The target was an Ig domain-containing protein from the Rhizobium/Agrobacterium group.

Target sequence: MTPFAVTYGGNRFAWSTRESVLVMPDVAGGSGRYVYALATATPLPAGLSFNSATGVFSGHVQVAGDFQFSILVWDSATGAMTTAVARIVVVK

Starting minibinder sequence: QLSKAEKKIKSILKRAQKTGLYLEGIQEAIKEIKKNIKEVSPAVVAEVFAAAVGAFELAKKKGASKEEIEAYEKALKELRELMEEVRKQ

The two are predicted to dock like this:
Amino acid sequence: MTPFAVTYGGNRFAWSTRESVLVMPDVAGGSGRYVYALATATPLPAGLSFNSATGVFSGHVQVAGDFQFSILVWDSATGAMTTAVARIVVVK
Amino acid sequence: QLSKAEKKIKSILKRAQKTGLYLEGIQEAIKEIKKNIKEVSPAVVAEVFAAAVGAFELAKKKGASKEEIEAYEKALKELRELMEEVRKQ
């Protein structure tokens, strides 16, 4: 059984407030049956959505900022669990 | 499609976020999961666990008391056990 790994590191570094964001995880190993959940206490900025089935952040963020999110990733078939960090930088 | 229990759990978490009473909300959510274990999906249990992780990290940054830290550790242990239970259903 190989441990699984999740990273958000393959995405663009920065996004414009004039465009839609699309930030996706890369997953290696595991069963392929993952549950994603935000492990950050603060709410998402307006316009940004998170999909718990795919781990994808998407939407139109109209406020500039340097946002960092912790994501729990759980392989519900094996019980294995890891966390990942997504950094989403939005500029005017 | 969310069950009645799942809708209630999500509402508890939303209220906790709005009020800042994270530990109390997490403990209430755990109680609801235990009461309705067969009607709660793995995804919703994982959501409560992730919320507890985030709340615990915030509490530590704000200088949480020893009692508060111990309560979060207990809650996270209970949630790990519940996650094992729901994934094996």

All structures and outcomes described here were computed with a structural model, so they are plausible predictions that no measurement has confirmed.

The first variant of the binder was Phe49Ala/Val53Ile/Glu84Asp. On helix 3, Phe49 rested against target Leu72 and Met81, and Val53 against target Ala39, while Glu84 on helix 4 only grazed target Gly79. The combination was predicted to be severely damaging relative to the starting design, which remained the running best. The model could no longer place the binder reliably. Removing an aromatic ring probably left a hydrophobic gap, although the other substitutions may have contributed.

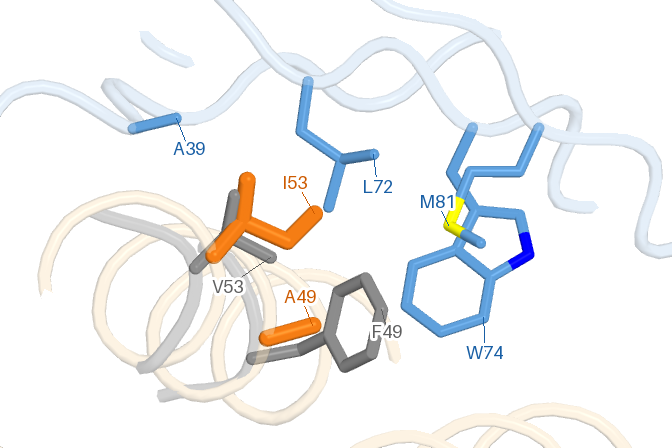
Phe49Ala and Val53Ile near target Ala39, Leu72, Trp74 and Met81, with old side chains in gray, new ones in orange and target residues in blue. These views use one predicted model apiece and draw its polar contacts as dashes; the text follows the consensus of the predictions, so the two can differ.

In Ala46Ser/Glu47Trp/Val86Thr, the replaced alanine lay on helix 3 against target Trp74. Binder Glu47 and Val86 had only brushed target Ala37 and Trp74, respectively. The result was a large predicted loss, with no dependable binding arrangement. A hydroxyl may have suited the nonpolar contact poorly, or the added tryptophan may have been too bulky; the effects could not be separated.

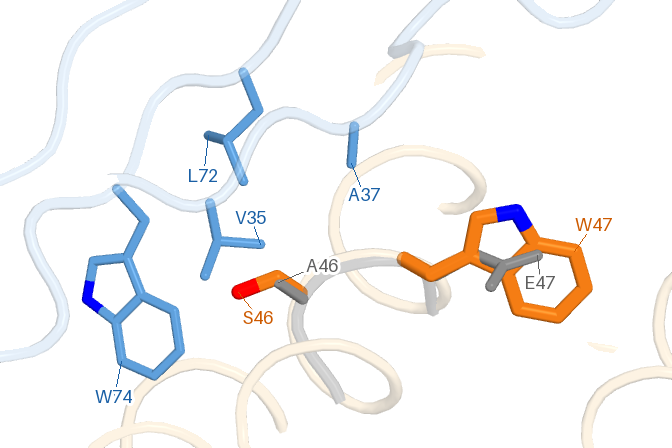
Ala46Ser and Glu47Trp laid onto the earlier design's pose, with target Val35, Ala37, Leu72 and Trp74.

Leu58Pro changed a helix 3 residue that leaned on target Ala41. It was predicted to be tolerated, but offered no advantage and was not kept. The proline made no lasting contact with the target, suggesting that the leucine's contact contributed little.

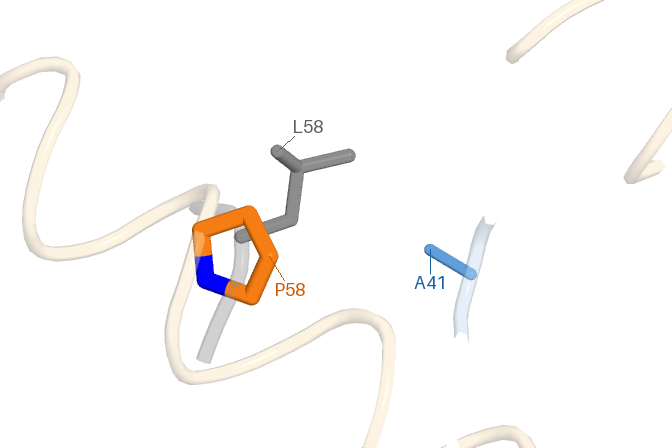
Leu58Pro shown with target Ala41.

Gly54Trp put the largest side chain where helix 3 had none, at a glycine that skimmed target Ala39, Thr40 and Ala41. This substitution was predicted to be damaging, and the binder's placement became uncertain. Glycine lets a helix approach another surface closely, and there was probably too little room for an indole ring beside this target loop.

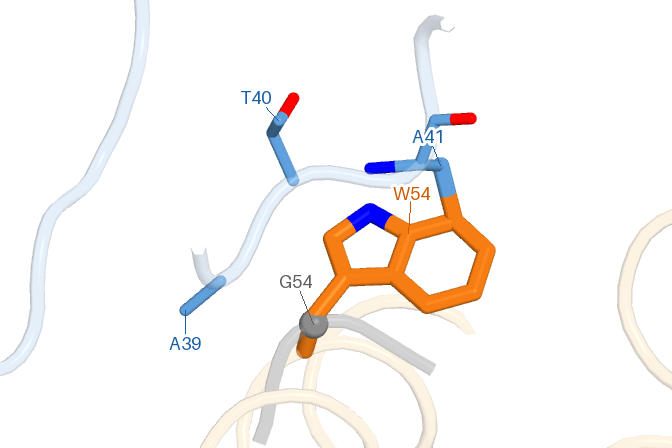
Gly54Trp beside target Ala39, Thr40 and Ala41.

On helix 1, Gln17Tyr replaced a glutamine that hydrogen-bonded to the backbone of target Ala41 and lay against target Pro43. A predicted loss followed, and the model did not settle on a complex. The rigid tyrosine ring probably could not present its hydroxyl where the flexible glutamine had placed its amide.

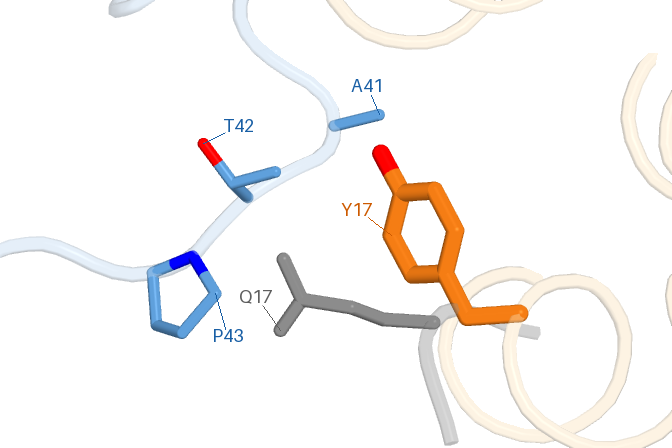
Gln17Tyr with target Ala41, Thr42 and Pro43.

Arg87Ser shortened a side chain on helix 4. The arginine contacted target Trp74, Ser76 and Gly79 and formed hydrogen bonds to the backbone of target Ala77 and Thr78. The change was predicted to be highly damaging, leaving no trustworthy bound structure. Arginine can lie along an aromatic ring while donating hydrogen bonds to backbone carbonyls, and serine was presumably too short to do either from here.

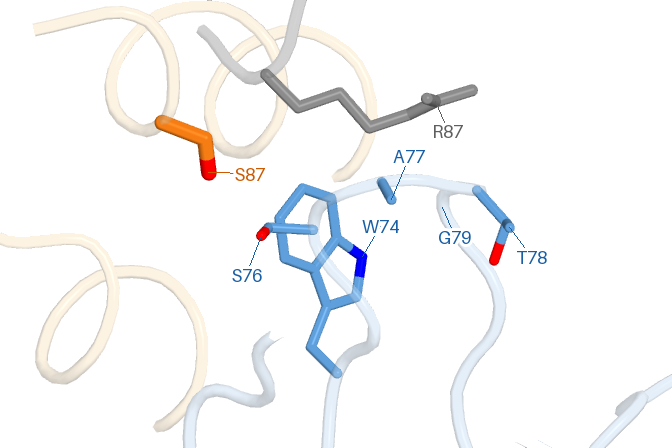
Arg87Ser with target Trp74, Ser76, Ala77, Thr78 and Gly79.

Arg87Met exchanged the same arginine, with its contacts to target Trp74 and the adjoining loop, for a long nonpolar residue. The predicted loss was large, and the binding geometry was unresolved. Since neither a small polar residue nor a long hydrophobic one could stand in, the position appeared to need both reach and hydrogen bond donors, and perhaps the positive charge.

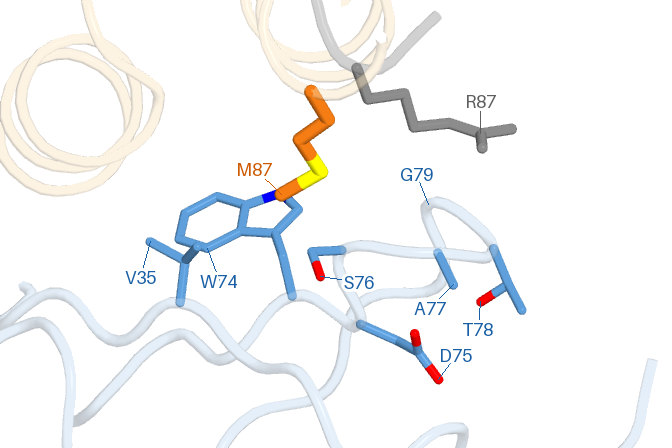
Arg87Met with target Val35 and the target segment from Trp74 to Gly79.

Gly54Ala/Glu57Lys/Leu82Tyr altered the glycine that lightly met target Ala39 to Ala41, along with two binder residues that had no persistent target contact. Together the substitutions were predicted to be very damaging, and no convincing complex emerged. Even a methyl group may have crowded position 54, in keeping with the tryptophan result. However, the charge reversal at 57 or the larger ring at 82 could also have disturbed the binder.

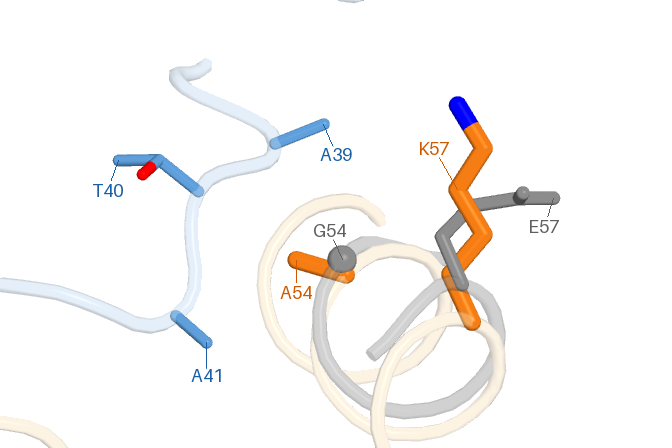
Gly54Ala and Glu57Lys with target Ala39, Thr40 and Ala41.

Phe49Leu kept a hydrophobic side chain where the phenylalanine met target Leu72 and Met81. It brought a large predicted loss, and the binder could not be positioned with any certainty. Hydrophobicity alone thus seemed insufficient: the reach and flat face of an aromatic ring probably mattered for covering these two target side chains.

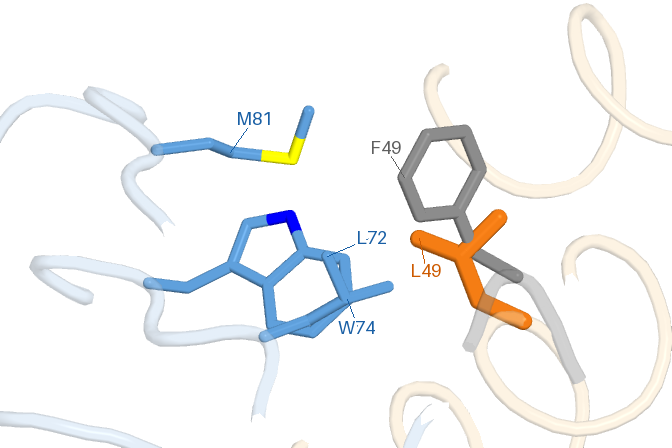
Phe49Leu near target Leu72, Trp74 and Met81.

Ala46Leu enlarged the small helix 3 residue that sat against target Trp74. This variant was predicted to be strongly advantageous and became the running best. The leucine retained the contact with Trp74 and also reached Val35, Tyr36 and Ala37 on a neighboring target strand. It probably filled a hydrophobic space that alanine had left open. Binder Arg87 lost its hydrogen bond to the backbone of target Thr78, a cost that the added packing apparently outweighed.

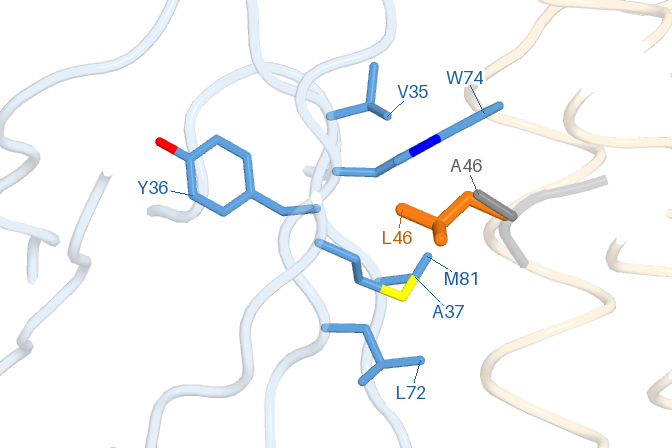
Ala46Leu among target Val35, Tyr36, Ala37, Leu72, Trp74 and Met81.

Ala43Tyr/Met83Val/Arg87Trp was built on the Leu46 design. There, binder Ala43 touched target Val35, Met83 lay across target Trp74 and Met81, and Arg87 met target Trp74, Ser76 and Gly79 while bonding to the backbone of target Ala77. The set was predicted to be severely damaging and gave no reliable bound arrangement. Losing the arginine was a likely cause, given its earlier replacements, though the shorter valine or bulkier tyrosine may have added to the harm.

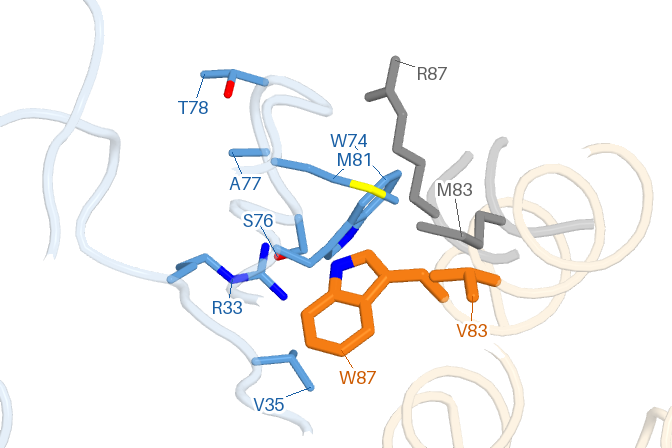
Arg87Trp and Met83Val with target Arg33, Val35, Trp74, Ser76, Ala77, Thr78 and Met81.

Leu46Phe/Phe49Met/Met83Gln changed three hydrophobic binder residues. Leu46 covered target Val35 to Ala37 and Trp74, Phe49 met target Leu72 and Met81, and Met83 bridged target Trp74 and Met81. A large predicted loss resulted, with the binder's orientation left in doubt. A rigid ring at 46, a missing ring at 49 and a polar amide at 83 could each have spoiled the fit.

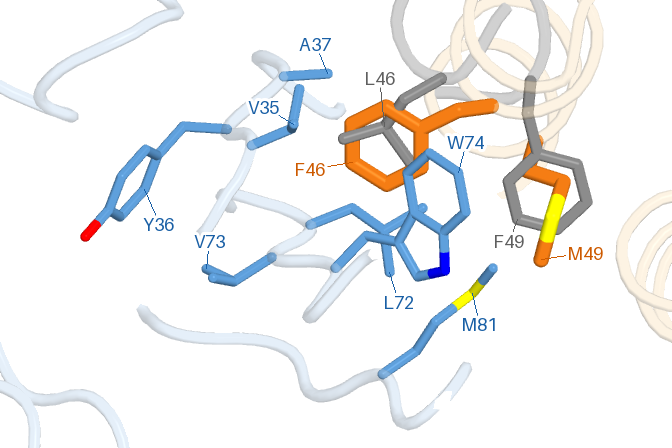
Leu46Phe and Phe49Met with target Val35 to Ala37, Leu72 to Trp74, and Met81.

In Gln17Met/Glu47Lys/Ala50Arg, the original glutamine bonded to the backbone of target Ala41 and touched target Pro43. The glutamate grazed target Ala37, and the alanine nestled among target Ala37, Ala39 and Leu72. This variant was predicted to be highly damaging, and the model found no clear way to seat it. A long, charged arginine probably fitted poorly in the alanine's snug nonpolar site, but the loss of the amide at 17 and the charge reversal at 47 were also possible causes.

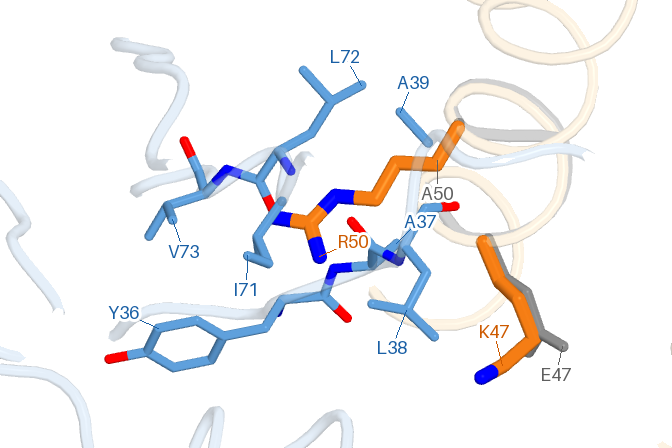
Ala50Arg and Glu47Lys laid onto the earlier design's pose, with target Tyr36 to Ala39 and Ile71 to Val73.

Phe49Tyr added a hydroxyl to the ring that lay against target Leu72 and Met81. It produced a predicted gain and joined Leu46 in the running best. The tyrosine contacted the same two residues, so the contacts alone did not explain the improvement. The result did fit a preference for an aromatic ring, which the alanine, leucine and methionine tried here had all lacked.

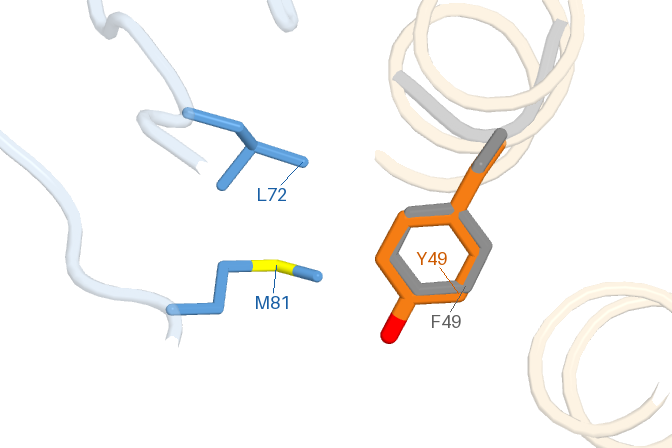
Phe49Tyr beside target Leu72 and Met81.

Lys14Arg swapped one positive residue for another at a helix 1 position with no sustained target contact. The substitution was predicted to be neutral and was not carried forward. The arginine did not engage the target either, which probably explained the lack of effect.

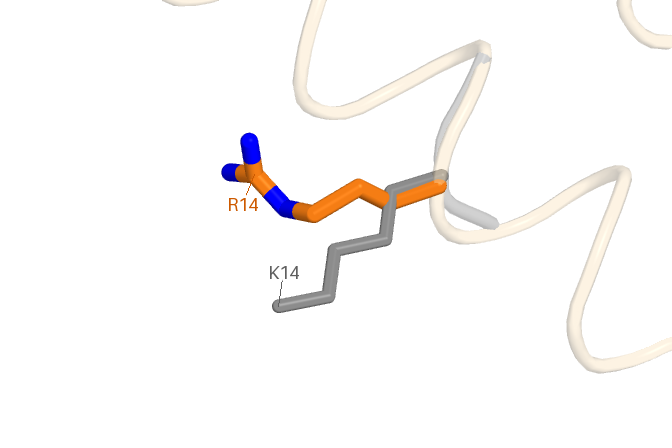
Lys14Arg, with no target residue close enough to be drawn.

Tyr22Leu/Ile30Thr/Ala43Pro combined two substitutions on helix 2 with one on helix 3. In the running best, binder Tyr22 rested on target Ala41, Ile30 had no stable target contact, and Ala43 met target Val35. The trio was predicted to be advantageous, and all three substitutions were carried forward. Binder Pro43 still contacted target Val35, Leu22 only brushed target Ala41, and Thr30 stayed out of the interface. Target Trp74 gained a contact with binder Val45 and lost one with binder Val86. Proline is often accommodated in a helix's first turn and may have subtly adjusted how helix 3 sat, but no single substitution could be credited.

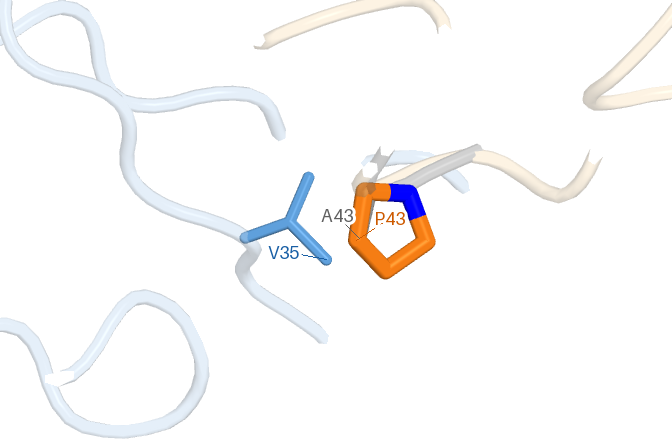
Ala43Pro next to target Val35.

Phe56His placed a smaller, more polar ring at a helix 3 position that did not consistently touch the target. It was predicted to be tolerated, leaving the running best unchanged. The histidine likewise formed no lasting contact, suggesting that this position had little part in recognition.

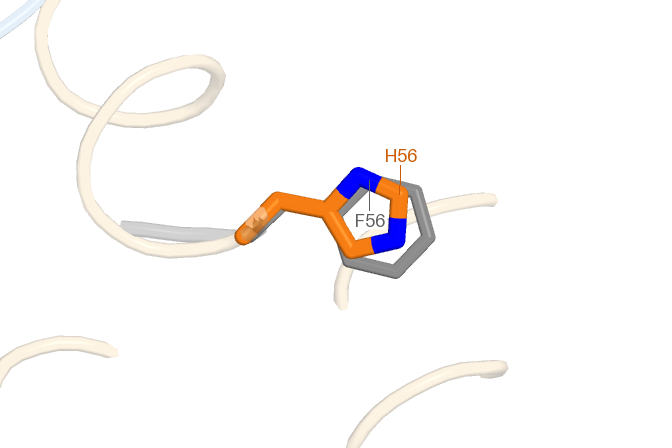
Phe56His, with no target residue near enough to be shown.

Val45Ile added a carbon to the helix 3 side chain that now lay against target Trp74. Neither a gain nor a loss was predicted, and valine was retained. The isoleucine touched the same tryptophan and found no new partner, so its extra bulk apparently added little.

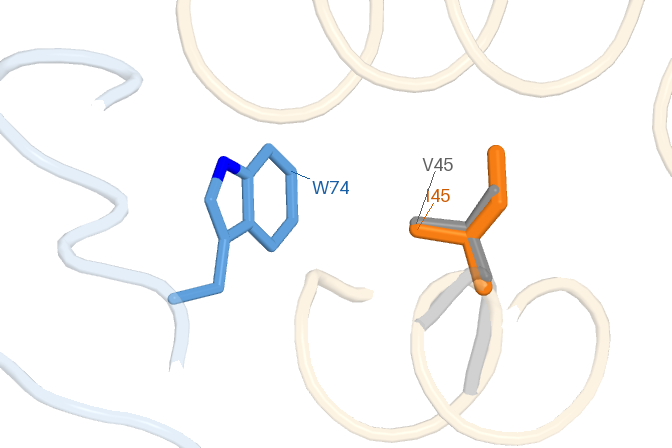
Val45Ile beside target Trp74.

The best design overall carried Tyr22Leu/Ile30Thr/Ala43Pro/Ala46Leu/Phe49Tyr. It represented a large predicted gain over the start, and its interface was modelled with confidence.

Final minibinder sequence: QLSKAEKKIKSILKRAQKTGLLLEGIQEATKEIKKNIKEVSPPVVLEVYAAAVGAFELAKKKGASKEEIEAYEKALKELRELMEEVRKQ

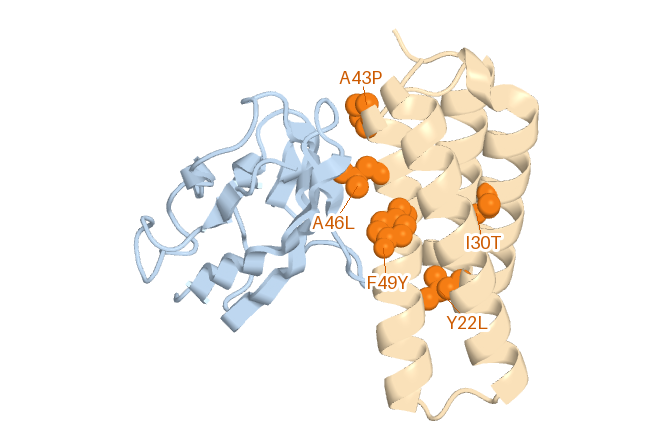
The whole final complex, with the target in pale blue, the binder in pale orange and the side chains that differ from the start as orange spheres.

The predictions favored a binder that covered the nonpolar face of the target's strands, formed by Val35, Ala37, Leu72, Trp74 and Met81, with closely fitting side chains. On binder helix 3, this meant leucine at 46 to span target Val35 to Ala37 and Trp74, and an aromatic ring at 49, preferably tyrosine, over target Leu72 and Met81. Binder Pro42, Val45 and Met83 completed the packing around target Trp74, while Pro43 met target Val35 and Val53 met target Ala39, although their individual contributions were not established. Position 45 accepted either valine or isoleucine.

At the target's loops, the predictions favored side chains able to hydrogen-bond to backbone: binder Arg87 to target Ala77, and binder Gln17 to target Ala41. Small residues appeared to suit the places where helix 3 ran close to the target, with glycine at 54 and, less certainly, alanine at 50. Binder positions 14, 56 and 58 each tolerated the one substitution tried. The changes to avoid, by these predictions, were replacing Arg87 or Gln17, removing the ring at 49, adding bulk at 54 and, judging only from combined substitutions, putting polar or charged groups at 46, 50 or 83.